Engineer: The binder covers one face of the β-sheet, and the loops around it, on the NEDD8-like protein RUB1 from Saccharomycetaceae.

The target sequence is: MIVKVKTLTGKEISVELKESDLVYHIKELLEEKEGIPPSQQRLIFQGKQIDDKLTVTDAHLVEGMQLHLVLTLRGGN

The starting design, an 83-residue minibinder, is: SEAERRRAGEELLRDNKNLMRMVLEEALANPEITEAILRRALQDVVDSAASAAAARGLDAARQRRELTAFMERLLEEFRRARQ

Co-folded model of the target and the binder:
Amino acid sequence: MIVKVKTLTGKEISVELKESDLVYHIKELLEEKEGIPPSQQRLIFQGKQIDDKLTVTDAHLVEGMQLHLVLTLRGGN
Amino acid sequence: SEAERRRAGEELLRDNKNLMRMVLEEALANPEITEAILRRALQDVVDSAASAAAARGLDAARQRRELTAFMERLLEEFRRARQ
């Protein structure tokens, strides 16, 4: 399944996921594509941070869903 | 029900205001981000929230109106912080 991640600068990054993948895997894919360490990434859907420890299924991610990537200099708290 | 739709709309407003504040914080931490870039990013959140509301049978016009007003307040905060 494909989800889209939108950044502050308006860049849209597509990531391909399996239902069994962890949300944390999205952060690993974004590191490969954009060079941003997962510790600096916050993944947001409709204003809520998504828990890294959930699977794609448990987080209710669906095909074509748009996430927002918000960066933090303080290590993702 | 009407009460459930109203509650869902209020939650969507709150959740997207939280996202918009996070976007402001990221913008303030990066000196390369201009007010124009921040405005575009916040406008994208407003548009996405209105679209999500419409898809769920919620009041998209209210979402757009209230989040746009909030966006203008956040842009004022950005300007003050950058002075």
């Amino acid at each position: 399944m494909i989800v889209k991640v939108k950044t502050l600068t308006g860049k849209e990054i597509s990531v391909e996921l399996k239902e069994s993948d962890l949300v944390y895997h999205i952060k690993e894919l974004l590191e490969e594509k954009e060079g941003i360490p997962p510790s600096q990434q916050r993944l947001i859907f409709q204003g809520k941070q998504i828990d890294d420890k959930l699977t794609v299924t448990d987080a209710h991610l669906v095909e074509g869903m748009q996430l927002h990537l918000v960066l933090t200099l303080r290590g993702g708290n | 029900s009407e009460a459930e739709r109203r509650r869902a709309g209020e939650e969507l407003l709150r959740d997207n205001k939280n996202l918009m504040r996070m976007v402001l914080e990221e913008a303030l931490a990066n000196p390369e981000i201009t007010e124009a870039i921040l405005r575009r990013a916040l406008q994208d959140v407003v548009d996405s929230a209105a679209s999500a509301a419409a898809a769920r049978g919620l009041d998209a016009a209210r979402q757009r109106r209230e989040l746009t007003a909030f966006m203008e307040r956040l842009l004022e905060e950005f300007r003050r912080a950058r002075q």

What is that surface like?

Analyst: It has a hydrophobic patch formed by the target's Leu8, Ile44 and Val70, bordered by Lys6, Arg42, Lys48 and His68. The structures and binding effects we discuss may be plausible, but they are all computed, not measured.

Engineer: Each step builds on the best design so far. The first is A52D, in helix 2, where the alanine grazes the target's Gln46. What happens?

Analyst: It comes out about level in the prediction, so Ala52 stays. The aspartate also just brushes Gln46, probably too lightly for its charge to matter.

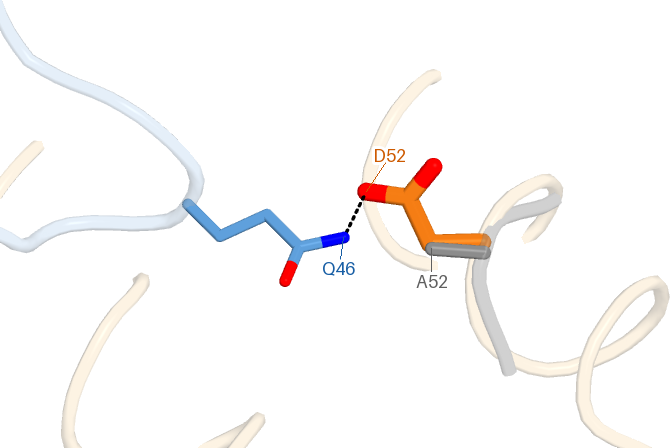
A52D beside target Gln46, with the old side chain gray, the new one orange and target residues blue. The close-ups each come from a single predicted structure, whose polar contacts are dashed; some don't hold up in repeat predictions, and the text doesn't count them.

Engineer: What about E26P with A52K? Glu26, in helix 1, rests against the target's Leu8 and Leu71 and hydrogen-bonds to the Leu71 backbone, while Ala52 skims Gln46.

Analyst: The pair comes out behind in the prediction, with no reliable placement on the target. Proline cannot make that hydrogen bond and may distort the helix, though the lysine could contribute too.

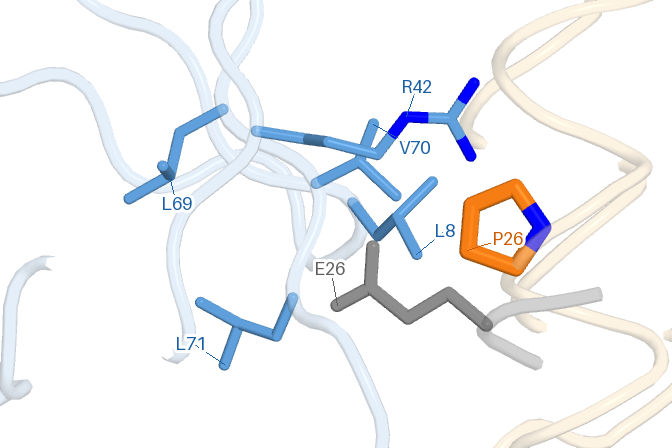
E26P with target Leu8, Arg42 and Leu71.

Engineer: E26D shortens that same glutamate, and A27L enlarges its neighbor, which lightly touches the target's Leu8. How do they fare?

Analyst: They come out behind, and the modelled binding mode is uncertain. Aspartate keeps the charge but may not reach the target's backbone, or the leucine may crowd Leu8.

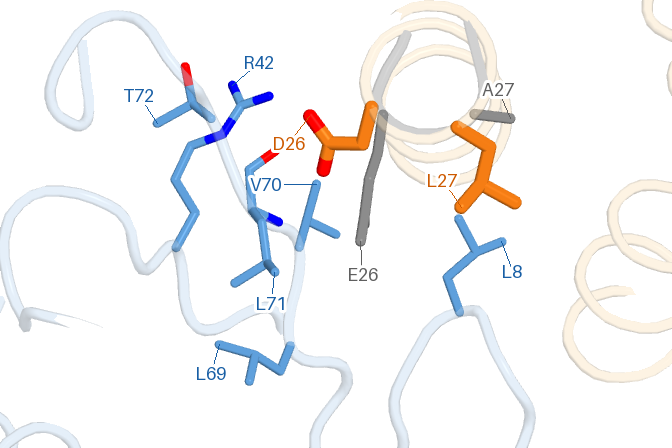
E26D and A27L, overlaid on the earlier design's pose, with target Leu8, Val70 and Leu71.

Engineer: Next come N16T and A41M. Asn16, in helix 1, brushes the target's Gln46 and Gly47, and Ala41, in helix 2, sits against its Leu8.

Analyst: The prediction puts this variant behind and leaves its contacts unclear. Methionine may be too large for the space beside Leu8, but its effect cannot be separated from the threonine's.

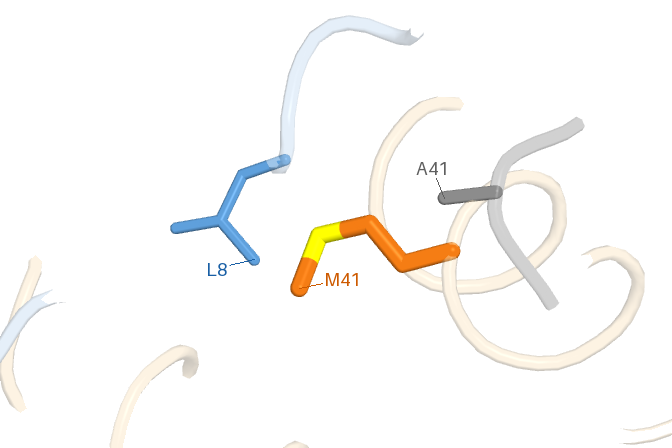
A41M beside target Leu8.

Engineer: And E26F with D44L? Glu26 bonds to the target's Leu71 backbone, and Asp44, in helix 2, forms a salt bridge with its Lys6.

Analyst: This step comes out behind, without a trustworthy model of the complex. Neither hydrophobic side chain can supply the polar link it replaces, and either loss could be responsible.

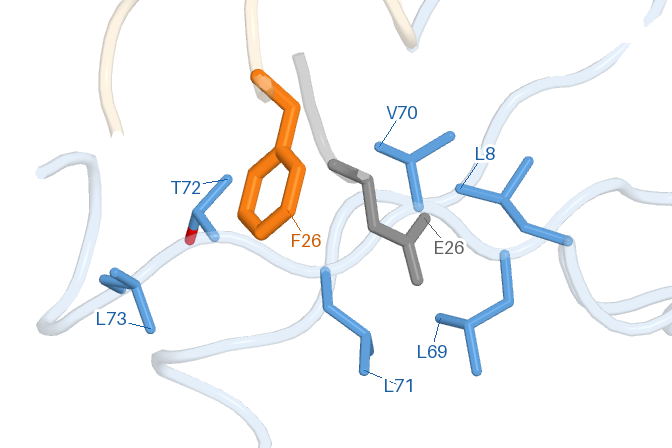
E26F with target Leu8, Leu71 and Leu73.

Engineer: L19N is a single replacement in helix 1, where the leucine lies against the target's Ile44 and His68. What does it do?

Analyst: It comes out behind in the prediction, and the binder's position becomes doubtful. A small polar amide is probably a poor cover for hydrophobic Ile44.

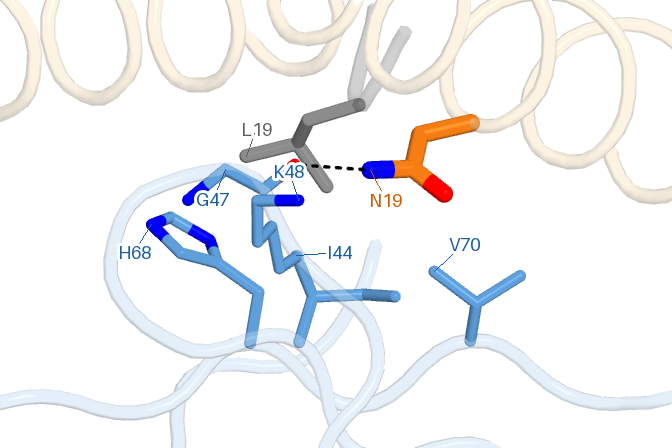
L19N with target Ile44, His68 and Val70.

Engineer: One turn along, Met22 leans on the target's Arg42. How about M22Q?

Analyst: Glutamine comes out behind, with no dependable contacts to inspect. It is similar in length but more polar, so methionine's nonpolar contact along the arginine side chain may be what counts.

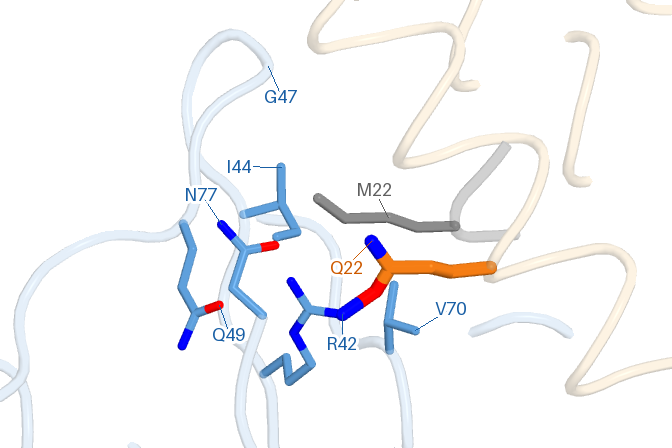
M22Q with target Arg42, Ile44 and Gln49.

Engineer: N16L and A41L put leucines where Asn16 skims the target's Gln46 and Gly47 and where Ala41 meets its Leu8. What is predicted?

Analyst: They come out behind, and the docking is unresolved. Crowding at Leu8 would fit both larger residues tried at binder position 41, but each comes with a change at 16.

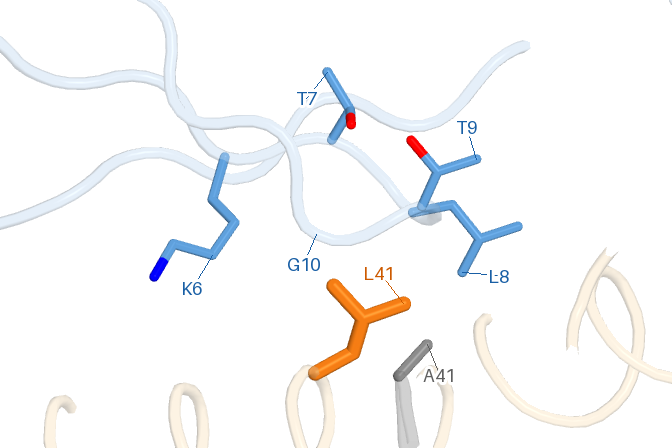
A41L with target Lys6 through Gly10.

Engineer: Now take A29G with E32R. Ala29, in helix 1, contacts the target's Leu73, while Glu32, in the following loop, has no lasting target contact.

Analyst: The pair comes out ahead in the prediction and becomes the best design so far. Gly29 only grazes Leu73, and Arg32 finds no steady partner, so the contacts do not explain the gain. Both replacements carry forward.

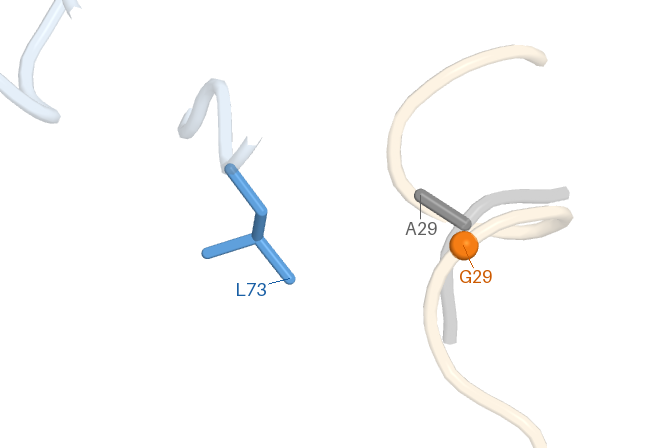
A29G beside target Leu73.

Engineer: On that design, what does I37E do? The isoleucine, in helix 2, lightly touches the target's Leu8 and Thr9.

Analyst: It comes out behind, with no convincing bound arrangement. A charge beside Leu8 may be costly, or the isoleucine may help hold the binder's helices together.

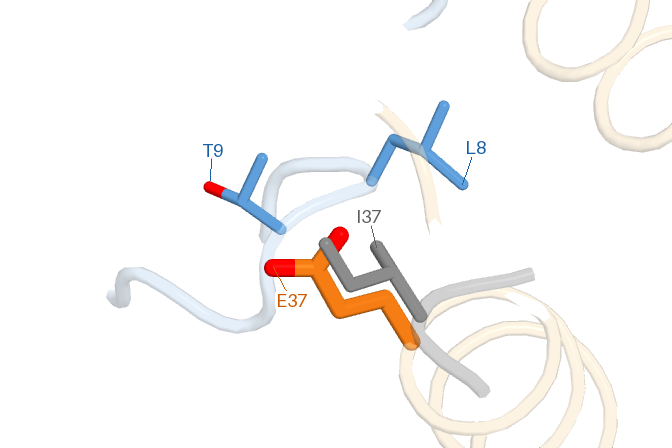
I37E with target Leu8 and Thr9.

Engineer: E26W changes only the glutamate that lies against the target's Leu8 and bonds to Leu71. How does it compare?

Analyst: It comes out far behind in the prediction, and its placement is unreliable. Tryptophan offers more hydrophobic surface, but it lacks the carboxylate to accept a backbone hydrogen bond and may be too bulky.

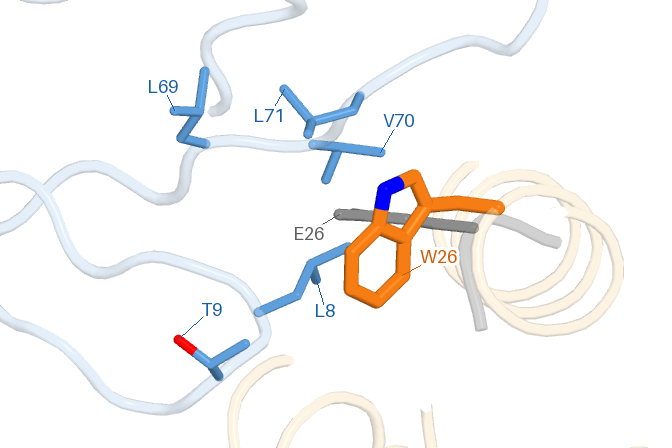
E26W with target Leu8, Val70 and Leu71.

Engineer: And E26A, putting a small side chain at that same contact?

Analyst: Alanine also comes out far behind, with no well-defined complex. It is compact and suits helices, so bulk alone cannot explain the losses here. Glutamate's reach and hydrogen bonding together seem to matter.

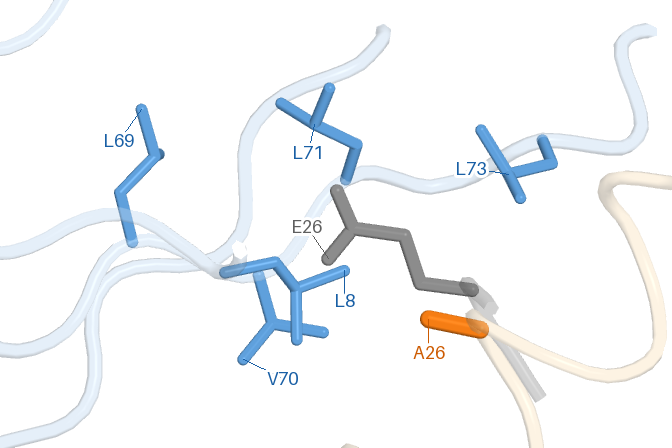
E26A with target Leu8, Leu71 and Leu73.

Engineer: What of L19R with I33Q? Leu19 now touches the target's Ile44, Gly47 and His68, and Ile33, in the binder's loop, rests on target Leu8.

Analyst: In the prediction they come out far behind, with the interface left uncertain. Burying a charge at Ile44 and losing hydrophobic cover on Leu8 are both plausible causes.

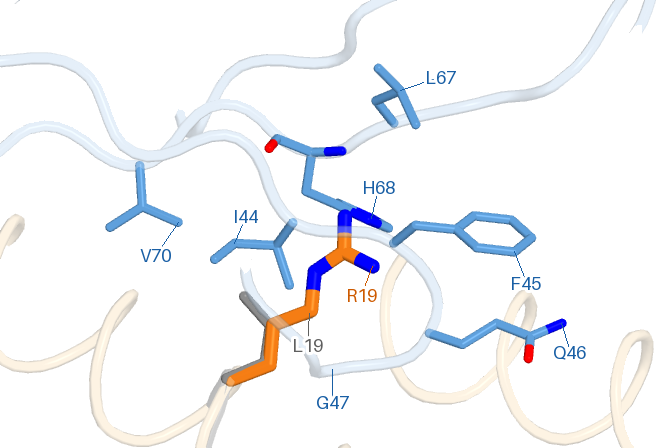
L19R, overlaid on the earlier design's pose, with target Ile44, Gly47 and His68.

Engineer: M22E puts an acid where the methionine lies along the target's Arg42. Where does that land?

Analyst: It comes out far behind. A salt bridge looks possible on paper, but no credible binding mode emerges. As with glutamine, a polar tip probably substitutes poorly for methionine's nonpolar surface.

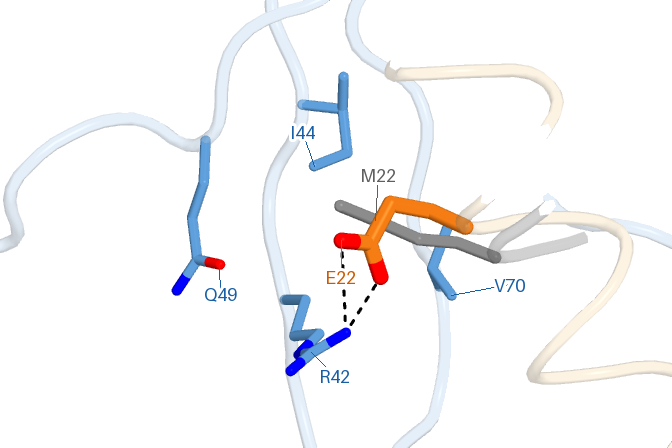
M22E with target Arg42, Ile44 and Gln49.

Engineer: L19F puts an aromatic ring where the leucine meets the target's Ile44, Gly47 and His68. What follows?

Analyst: It comes out far ahead in the prediction and joins the best design so far. Phe19 keeps those contacts and also reaches the target's Val70, which suggests that the ring covers the hydrophobic patch more fully.

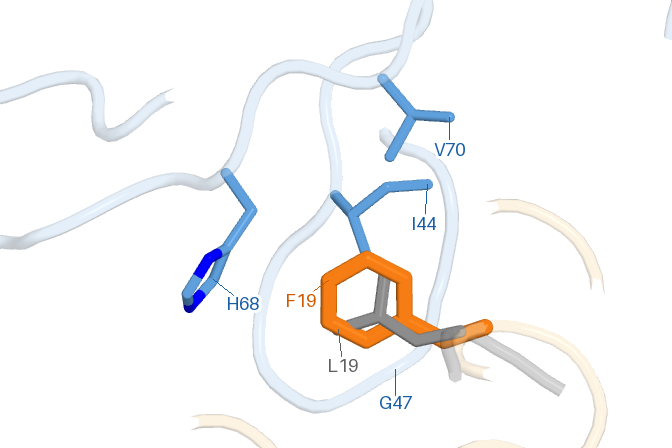
L19F with target Ile44, Gly47, His68 and Val70.

Engineer: F19H changes the ring making those contacts, and R40E reverses a charge in helix 2 that has no steady target partner. How does that go?

Analyst: The pair comes out ahead, and both are kept. His19 touches the target's Ile44 and His68 but gives up Gly47 and Val70, while Glu40 makes no lasting contact. Elsewhere, binder Glu11 now meets target Lys48, and binder Asp44 settles against target Lys6 and hydrogen-bonds to His68. A smaller ring may let the binder seat differently, or the added negative charge may suit this basic border. Neither replacement is tested alone.

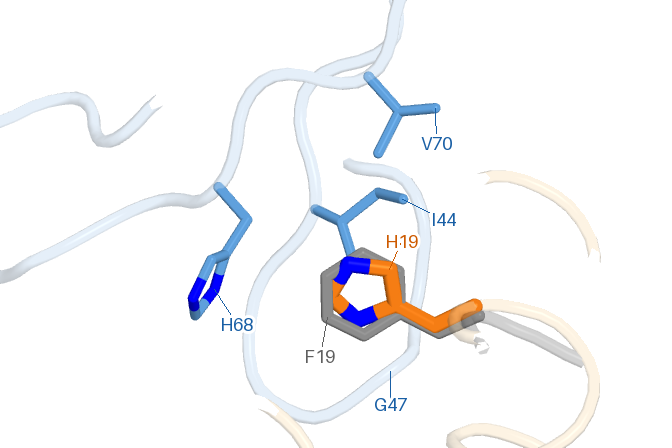
F19H with target Ile44, Gly47, His68 and Val70.

Engineer: Which design is best overall?

Analyst: The one carrying L19H, A29G, E32R and R40E, which comes out far ahead of the start and has a confidently predicted interface.

Its sequence is: SEAERRRAGEELLRDNKNHMRMVLEEALGNPRITEAILREALQDVVDSAASAAAARGLDAARQRRELTAFMERLLEEFRRARQ

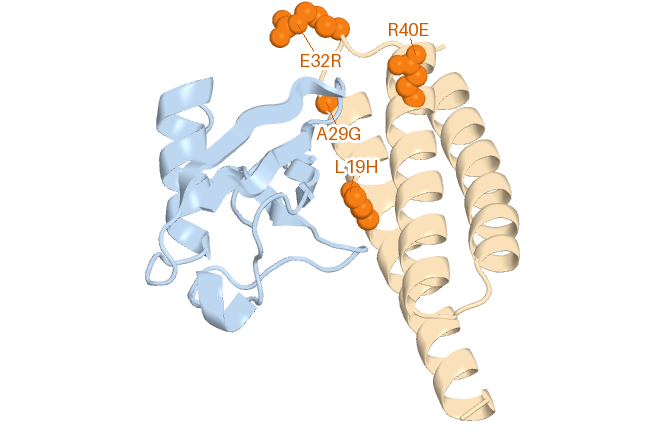
The final complex, with the target pale blue, the binder pale orange and side chains that differ from the start as orange spheres.

Engineer: So what does this target want from a binder?

Analyst: The predictions favor an interface carried by binder positions 19, 22 and 26 on helix 1. At 19 they prefer a flat ring over the target's Ile44 and His68, either phenylalanine or, alongside Glu40, histidine. At 22 they prefer methionine against Arg42, and at 26 a glutamate reaching the Leu71 backbone.

Around these, the final model has the binder's nonpolar Val23, Ile33 and Ala41 on target Leu8, and its acidic Glu11 and Asp44 paired with target Lys48 and Lys6. Gly29 and Arg32 are favored as a pair, for unclear reasons.

In the binder, the predictions argue against asparagine at 19, glutamine or glutamate at 22, glutamate at 37, and every tested replacement of Glu26. Arginine at 19, glutamine at 33, bulk at 41 and leucine at 44 also look unfavorable, though that evidence comes only from paired replacements.